# Reading an Interface One Substitution at a Time

The target is a YbaK/aminoacyl-tRNA synthetase-associated domain-containing protein from a Patescibacteria bacterium.

Target sequence: MSKQHRDTILHMVRERNLPHKHDVHEPVRTSQEASDLRGVSMSSGAKAIVVRGKKSKESWLVVIPADRKVDMKTIQQVVGEKLSFHPDVENEFDCEPGSVPPFGSVLGLQTYADNNLEDTLNFNIGLRTDSLQISKTDYLSLETPILGNFSINL

Starting binder, the first baseline: SSAEEENKLVKKIAEEAKKEVEEAKGDKKAIEQIIDDVIEKFKDNLKVVVRALRKLMRLLVGKFPDFMIVKAAAQRI

Backbone model:
């Protein structure tokens, strides 16, 4: 059950007394559903995508604005091998559909975060019913991802 | 393959460290020492160390204070 991811992320934020907004709401699965429900733009959504090395079978987390798509070419260059989207993220990482949080440290993955992320981020935290809003600055201090240009326009 | 051997080593290190961390029962100094021992033992292969500590953190999700202590110690790398 994905409650442990939510609880761990909330613990990290609360322990540091970081400004945040935790919303409990009806289940959402897509970035568009989440944006509509929260009354925020798609661009403020942080979309977390798991990619997998075709050779190594190792995985990485890529975090980009919800209104963009992964630049697979750039991510493959940085990681150093051909990648595919992970075929079974929900079962392997114990996340509800569309709820992968942008915290690779919670998933056991290195995180690559896009430079185009906005100053305020909105994302699900392991459950379709739970959303978190935090500043980009605070997100970066918690997760310490590798930064780069990892997205392209839709 | 050597990638499969590395993956097995990473898993073994993380699982052994998890057991030691749980036996430490939240003792911050003991957990920090466990992490330092892993780093020292495998210092010639930083990739393996980093991967093993990430896997260890995943295994400790929801287990406070262990997760927070390990995460803070791992960030020193």
């Amino acid at each position: 059950m994905s409650k442990q991811h939510r609880d761990t992320i909330l613990h990290m934020v609360r322990e540091r007394n970081l400004p945040h907004k935790h919303d409990v709401h009806e289940p959402v699965r897509t970035s568009q559903e989440a944006s509509d429900l929260r009354g925020v733009s798609m661009s403020s959504g942080a979309k977390a995508i798991v990619v997998r090395g075709k050779k190594s079978k190792e995985s990485w987390l890529v975090v980009i604005p919800a209104d963009r798509k992964v630049d697979m070419k750039t991510i493959q260059q940085v990681v150093g091998e051909k990648l595919s989207f992970h075929p079974d993220v929900e079962n392997e990482f114990d996340c509800e559909p569309g709820s992968v949080p942008p915290f690779g440290s919670v998933l056991g993955l290195q995180t690559y975060a896009d430079n185009n992320l906005e100053d305020t981020l909105n994302f699900n935290i392991g459950l379709r019913t739970d959303s978190l809003q935090i500043s980009k600055t605070d997100y970066l201090s918690l997760e310490t991802p590798i930064l780069g240009n990892f997205s392209i326009n839709l | 393959s050597s990638a499969e051997e590395e993956n097995k080593l990473v898993k073994k290190i993380a699982e052994e460290a998890k057991k030691e961390v749980e036996e430490a029962k939240g003792d911050k100094k003991a957990i920090e020492q466990i992490i330092d021992d892993v780093i020292e033992k495998f210092k010639d292969n930083l990739k393996v160390v980093v991967r093993a500590l990430r896997k260890l953190m995943r295994l400790l999700v929801g287990k406070f204070p262990d997760f927070m202590i390990v995460k803070a110690a791992a960030q020193r790398i």

Every structure here is a computer model, and every verdict on binding is computed from such models; nothing was measured in a laboratory.

## Helix 3 and the loop after it

What is a pair of substitutions, lysine in place of Arg58 and phenylalanine in place of Gly62, likely to do to predicted binding?

Likely diminish it, and by a large margin, so the baseline stays as it was. In the baseline, the side chain of Arg58, on helix 3, hydrogen-bonds to the backbone of the target's Glu92 and lies against Phe93, Leu107 and Gly108. Gly62, in the following loop, uses its own backbone to hydrogen-bond to the target's Thr8. With both changes the model finds no dependable pose, so there are no new contacts to read. Phenylalanine may simply be too bulky where glycine sat, but the pair can't be separated.

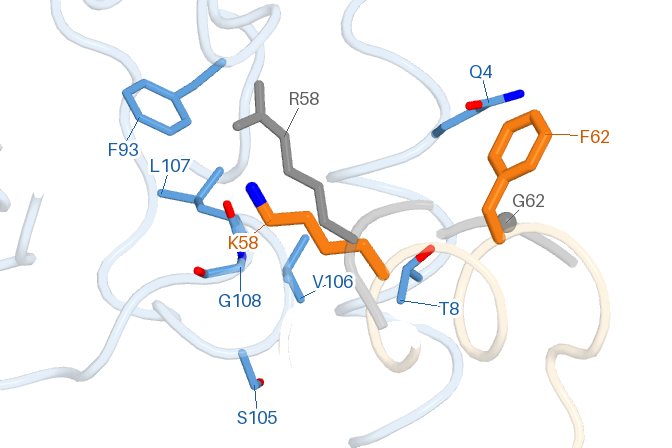
Lysine in place of Arg58 and phenylalanine in place of Gly62, laid onto the baseline's pose near the target's Phe93, Leu107, Gly108 and Thr8; old side chains are gray, new ones orange and target residues blue. The close-ups each come from a single predicted structure, whose polar contacts are dashed; a bond that most other predictions lack is treated as absent in the text.

If we put lysine in place of Arg51 and serine in place of Arg58, do we lose predicted affinity?

Yes, predicted affinity falls, and the baseline is unchanged. Both residues sit on helix 3. Lys51 keeps what Arg51 had: contact and a salt bridge with the target's Glu58. Ser58 keeps only Leu107, giving up Phe93, Gly108 and the hydrogen bond to the backbone of Glu92. Serine is probably too short to replace arginine here, and the visible losses are all at this position.

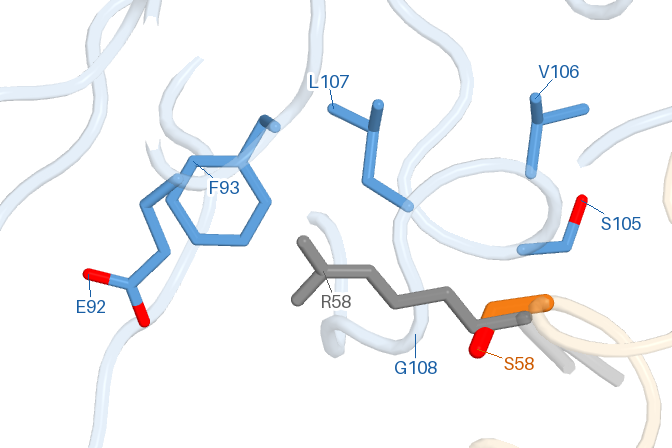
Serine in place of Arg58, with the target's Glu92, Phe93, Leu107 and Gly108.

## The start of helix 4

Should proline in place of Ala3, threonine in place of Glu6 and proline in place of Phe64 go into the affinity-maturation round?

Yes; together they seem to boost predicted binding, and all three join the baseline. Phe64, at the start of helix 4, lay against the target's Thr8 and His11; Pro64 keeps only His11. Nearby, the backbone hydrogen bond to Thr8 passes from Gly62 to Val61, and Phe67 now reaches Ser105. On helix 1, Pro3 grazes Lys55 and Ser56, while residue 6 has no steady contact before or after. Proline's stiffness may help shape the turn into helix 4, though the gain belongs to the trio.

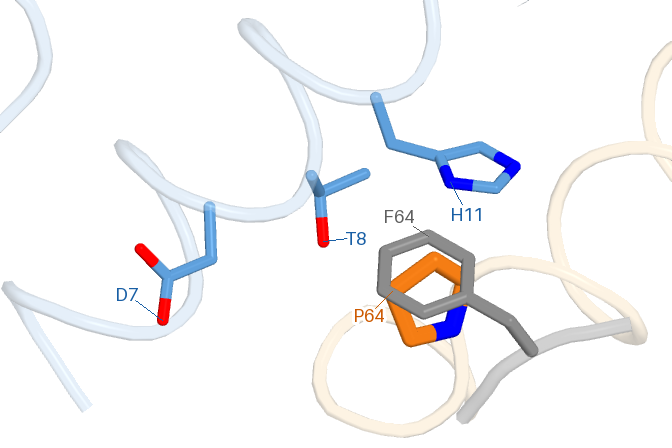
Proline in place of Phe64, beside the target's Thr8 and His11.

Do asparagine in place of Asp44 and glutamate in place of Pro65 reduce the binder's predicted affinity for the target?

No, they raise it, and both are carried forward. Residue 44, in a loop, has no steady contact with the target in either version. Residue 65, on helix 4, touches the target's His11 only lightly, before and after. The listed contacts therefore don't explain the gain. One possibility is that glutamate's negative charge suits a histidine, which can carry some positive charge.

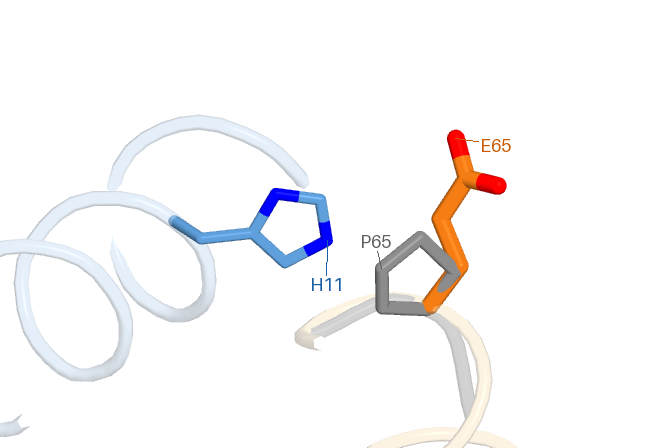
Glutamate in place of Pro65, near the target's His11.

What are tyrosine in place of Pro64, alanine in place of Glu65 and arginine in place of Lys71 likely to do to predicted binding?

Likely diminish it, again by a large margin; the baseline holds. All three positions are on helix 4. Pro64 rests on the target's His11, and Glu65 brushes the same residue. Lys71 lies against Met12, and its side chain hydrogen-bonds to the backbone of Leu142. The changed design gives no trustworthy pose, so the fate of each contact is unknown. Tyrosine's much larger side chain may crowd the His11 contact, but any of the three could be responsible.

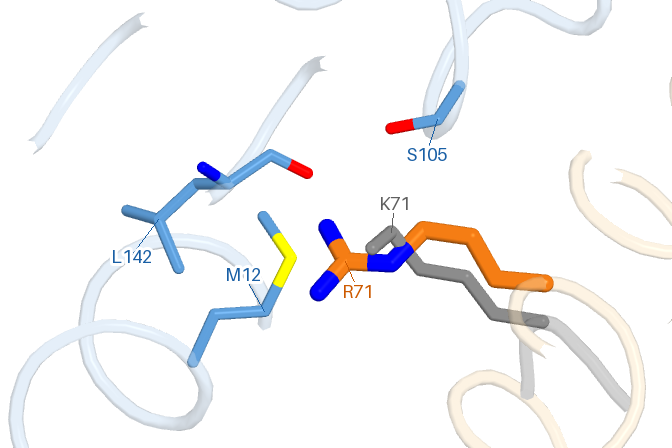
Arginine in place of Lys71, laid onto the baseline's pose near the target's Met12, Ser105 and Leu142.

## Along helix 3

If we put alanine in place of Lys8, asparagine in place of Asp36 and glycine in place of Met57, do we lose predicted affinity?

No, we gain it, and all three enter the baseline. Residues 8 and 36, on helices 1 and 2, have no steady target contact in either version. Met57, on helix 3, packed against the target's Ser105; Gly57 doesn't. Yet Lys71 now reaches Ser105 and Gln75 hydrogen-bonds to Thr144, while Val61 loses its contact with Gln4. Removing a bulky side chain may leave room for helix 4 to settle more closely, though the three changes were never tested apart.

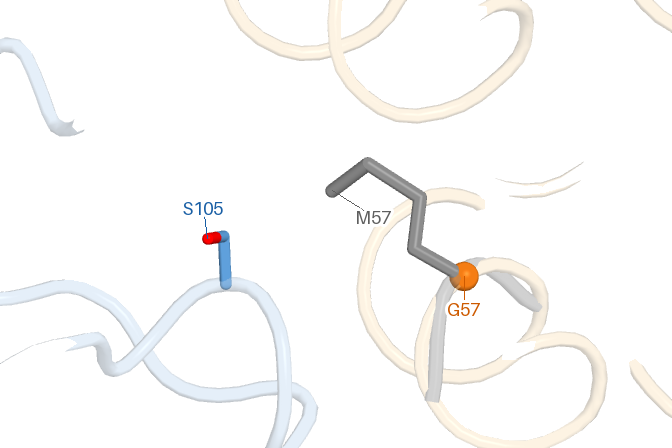
Glycine in place of Met57, near the target's Ser105.

Should alanine in place of Arg51, aspartate in place of Arg54 and alanine in place of Pro64 go into the affinity-maturation round?

No; the set seems to undermine predicted binding severely, so none is kept. Arg51 forms a salt bridge with the target's Glu58. Arg54, further along helix 3, packs on Gly108, Leu109 and Gln110 and hydrogen-bonds to Gln110. Pro64 rests on His11. The new model doesn't place the binder reliably. Alanine has no charge with which to answer Glu58, a likely part of the loss, though its share can't be known.

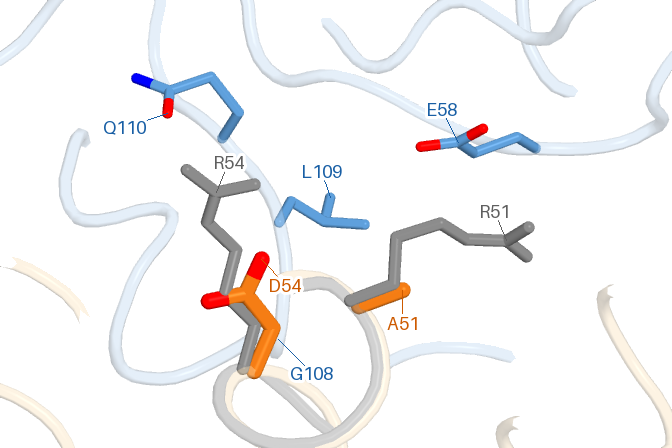
Alanine in place of Arg51 and aspartate in place of Arg54, laid onto the baseline's pose near the target's Glu58, Gly108, Leu109 and Gln110.

Do glutamine in place of Arg51, tyrosine in place of Arg54 and glutamate in place of Arg58 reduce the binder's predicted affinity?

Yes, they reduce it, and the baseline stands. This time the pose survives. Gln51 still meets the target's Glu58, with a hydrogen bond instead of a salt bridge. Tyr54 keeps its neighbors and adds Ser105, but loses the hydrogen bond to Gln110. Glu58 of the binder keeps Leu107 and Gly108 but loses Phe93 and the bond to the backbone of Glu92. Elsewhere, Asn7 lets go of Ser56, while Val61 gains Met1 and Gln4 and Met68 gains Glu15. Those extra contacts don't make up the difference, perhaps because three positive charges have gone from a surface that includes acidic residues.

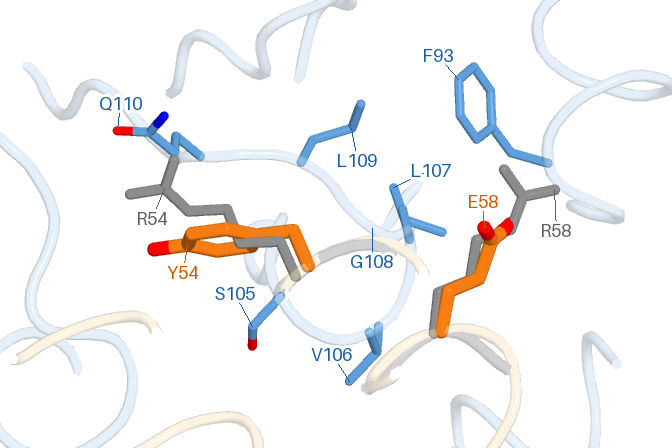
Tyrosine in place of Arg54 and glutamate in place of Arg58, with the target's Phe93, Leu107, Gly108, Leu109 and Gln110.

## Helices 3 and 4 together

What are glutamate in place of Arg58, arginine in place of Glu65 and glutamine in place of Phe67 likely to do to predicted binding?

Likely diminish it greatly; nothing is carried forward. Arg58 holds the Glu92 backbone, Phe93, Leu107 and Gly108, and Glu65 packs on His11. Phe67, on helix 4, is surrounded by the target's Thr8, Met12, Ser105 and Val106. No confident arrangement emerges after the changes. Glutamine is polar where Phe67 met the greasy Met12 and Val106, which may contribute, but the trio can't be untangled.

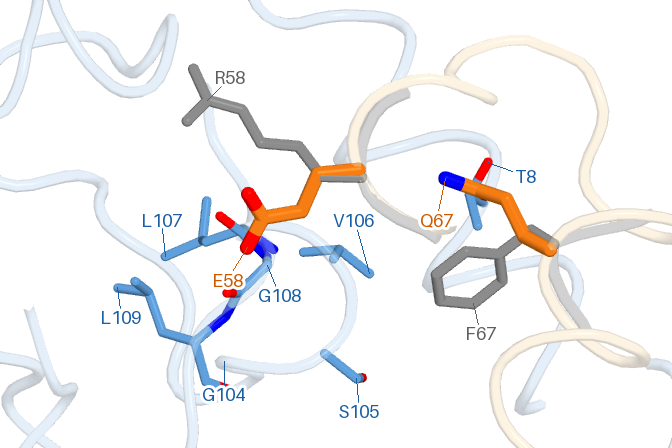
Glutamate in place of Arg58 and glutamine in place of Phe67, laid onto the baseline's pose near the target's Thr8, Ser105, Val106, Leu107 and Gly108.

If we put tyrosine in place of Asn7, lysine in place of Pro64 and glutamine in place of Met68, do we lose predicted affinity?

Yes, predicted affinity falls a long way, and the baseline remains. Asn7, on helix 1, hydrogen-bonds through its side chain to the backbone of the target's Ser56. Pro64 packs on His11, and Met68 on Met12. With all three replaced, the predicted pose can't be relied on. Polar glutamine is probably a poorer partner for Met12 than methionine, but that is only one candidate among three.

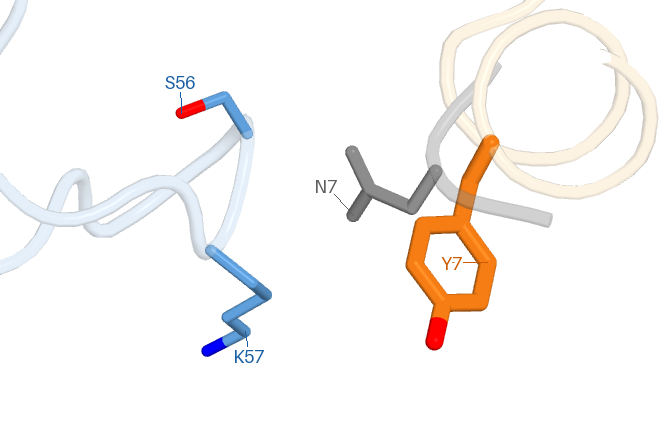
Tyrosine in place of Asn7, laid onto the baseline's pose near the target's Ser56 and Lys57.

Should lysine in place of Glu65 and leucine in place of Phe67 go into the affinity-maturation round?

No; they seem to undermine predicted binding badly, and neither is kept. The pose holds, so the contacts can be compared. Lys65 only skims His11, where Glu65 packed. Leu67 touches Thr8, Ser105 and Val106 lightly and misses Met12, which Lys71 also loses. New contacts from Val61 to Gln4, Met68 to Glu15 and Lys71 to Ser105 don't compensate. Leucine lacks phenylalanine's broad aromatic ring, which may be why its contacts are thinner.

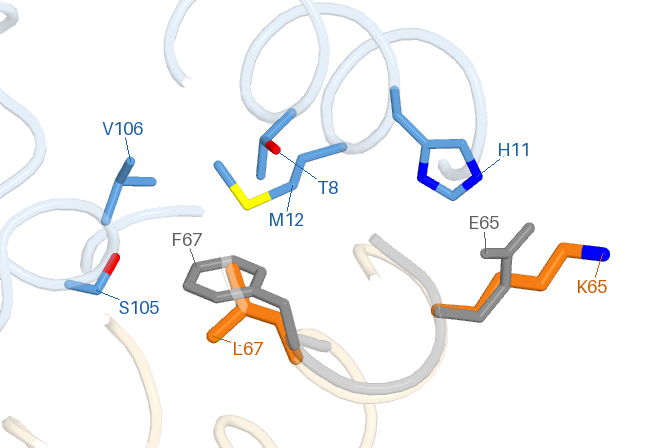
Lysine in place of Glu65 and leucine in place of Phe67, with the target's Thr8, His11, Met12, Ser105 and Val106.

Do tyrosine in place of Arg51, lysine in place of Arg54 and methionine in place of Phe67 reduce the binder's predicted affinity?

Yes, they reduce it sharply, leaving the baseline in place. At stake are the salt bridge from Arg51 to the target's Glu58, Arg54's grip on Gly108, Leu109 and Gln110, and Phe67's packing among Thr8, Met12, Ser105 and Val106. The model offers no reliable replacement for any of them. Methionine is greasy but not aromatic, so it may fill Phe67's place poorly; the other two changes could matter as much.

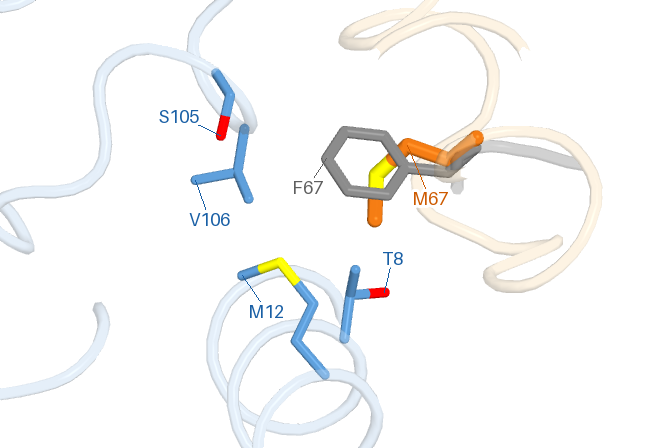
Methionine in place of Phe67, laid onto the baseline's pose near the target's Thr8, Met12, Ser105 and Val106.

What are proline in place of Gly62, alanine in place of Pro64 and tryptophan in place of Phe67 likely to do to predicted binding?

Likely diminish it, once more by a large margin; the baseline stays. Gly62 now only grazes the target's Gln4, Pro64 packs on His11, and Phe67 has its four neighbors. The altered binder has no well-defined predicted pose. Tryptophan is aromatic but larger than phenylalanine, so it may not fit the same space. Here too, the blame is shared.

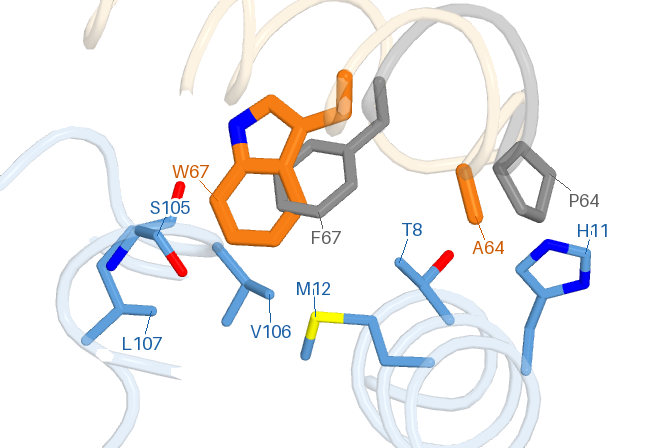
Alanine in place of Pro64 and tryptophan in place of Phe67, laid onto the baseline's pose near the target's Thr8, His11, Met12, Ser105 and Val106.

If we put lysine in place of Arg54, tyrosine in place of Glu65 and threonine in place of Phe67, do we lose predicted affinity?

Yes, much of it, and no change is adopted. Arg54 contacts Gly108, Leu109 and Gln110, Glu65 packs on His11, and Phe67 fills the space by Met12 and Val106. The prediction again fails to settle. Threonine is far smaller than phenylalanine and may leave a gap, but this set doesn't isolate it.

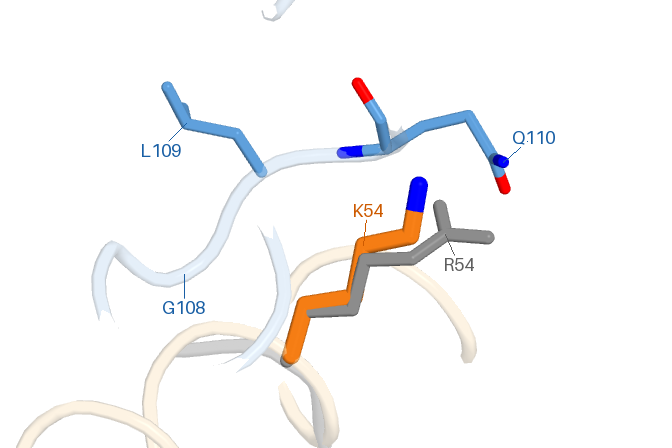
Lysine in place of Arg54, laid onto the baseline's pose near the target's Gly108, Leu109 and Gln110.

## From helix 2 to helix 4

Should lysine in place of Gln33, histidine in place of Val50 and asparagine in place of Lys63 go into the affinity-maturation round?

Optional; predicted binding seems unaffected, and the baseline is kept. These residues lie on helix 2, on helix 3 and in the loop before helix 4. None has a steady target contact before or after, which fits the lack of effect.

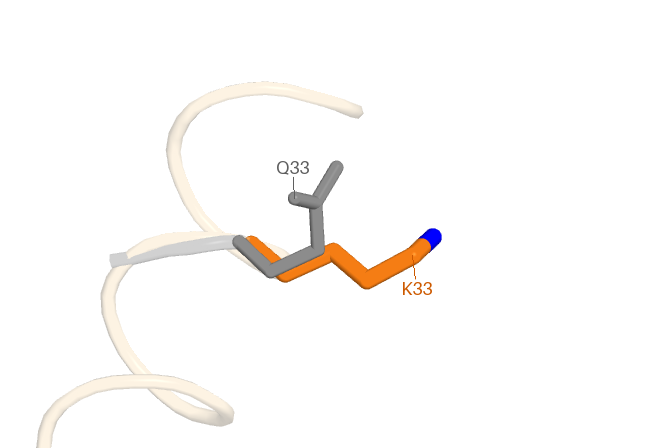
Lysine in place of Gln33, with no target residue close enough to be drawn.

Do lysine in place of Arg51 and phenylalanine in place of Met68 reduce the binder's predicted affinity?

Yes, they reduce it by a large margin, so both are set aside. Yet Lys51 keeps the salt bridge with the target's Glu58, and Phe68 still packs on Met12. The differences appear nearby: Arg54 loses Leu109, Phe67 loses Met12, and Val61 gains Gln4. Phenylalanine's bulky ring may disturb its neighbors, but these modest shifts don't fully explain so large a drop.

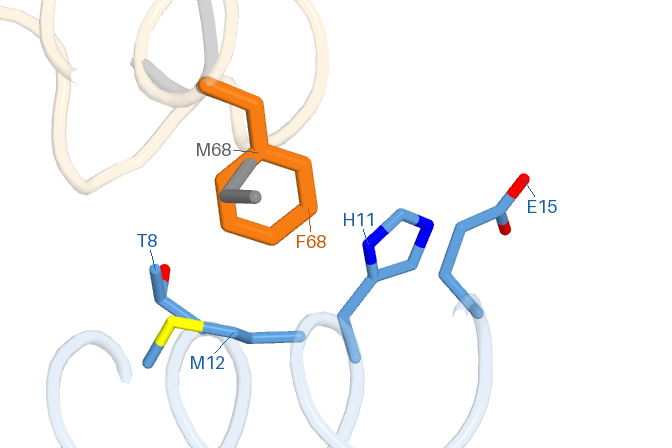
Phenylalanine in place of Met68, with the target's Thr8, His11, Met12 and Glu15.

## The whole interface

The overall best is the baseline that took in glycine at position 57. It carries eight substitutions and is predicted to bind far better than the starting design.

Final binder: SSPEETNALVKKIAEEAKKEVEEAKGDKKAIEQIINDVIEKFKNNLKVVVRALRKLGRLLVGKPEDFMIVKAAAQRI

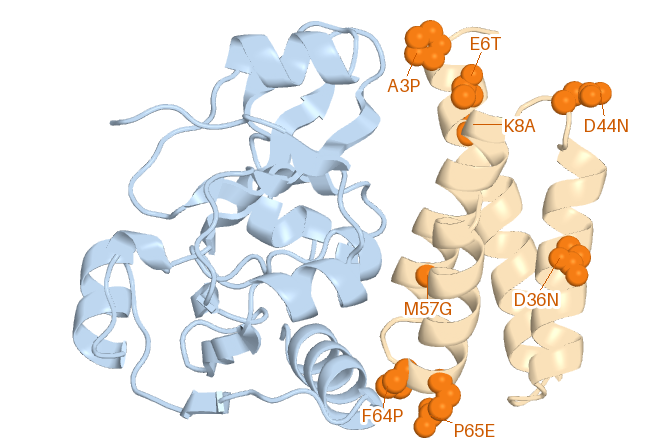
The whole final complex, with the target in pale blue, the binder in pale orange and the side chains that differ from the start as orange spheres.

## What this target wants from a binder

On helix 3, the predictions favor long, positively charged side chains. Arg51 pairs with the target's Glu58; lysine preserves that contact, though both sets containing it scored worse. Arg54 reaches Gly108, Leu109 and Gln110, and Arg58 reaches the Glu92 backbone, Phe93, Leu107 and Gly108. No set that replaced either one held its ground, so the models advise against serine or an acid at 58, and give no support for lysine at 54 or 58.

On helix 4, they favor phenylalanine at 67, among Thr8, Met12, Ser105 and Val106. Smaller, polar, non-aromatic and larger replacements all came with large predicted losses, always alongside other changes. Methionine at 68 and lysine at 71 also look worth keeping, on thinner evidence. Near His11, proline at 64 and glutamate at 65 are favored as part of successful sets, and every set that later altered them did much worse.

Small residues appear to suit positions 57 and 62: glycine at 57 came with a gain, while phenylalanine or proline at 62 came with heavy losses. Asn7 is best left to hold the Ser56 backbone. Freedom is likeliest away from the target, as at 33, 50 and 63. Because most substitutions were tried in groups, these are preferences to test singly, not settled rules.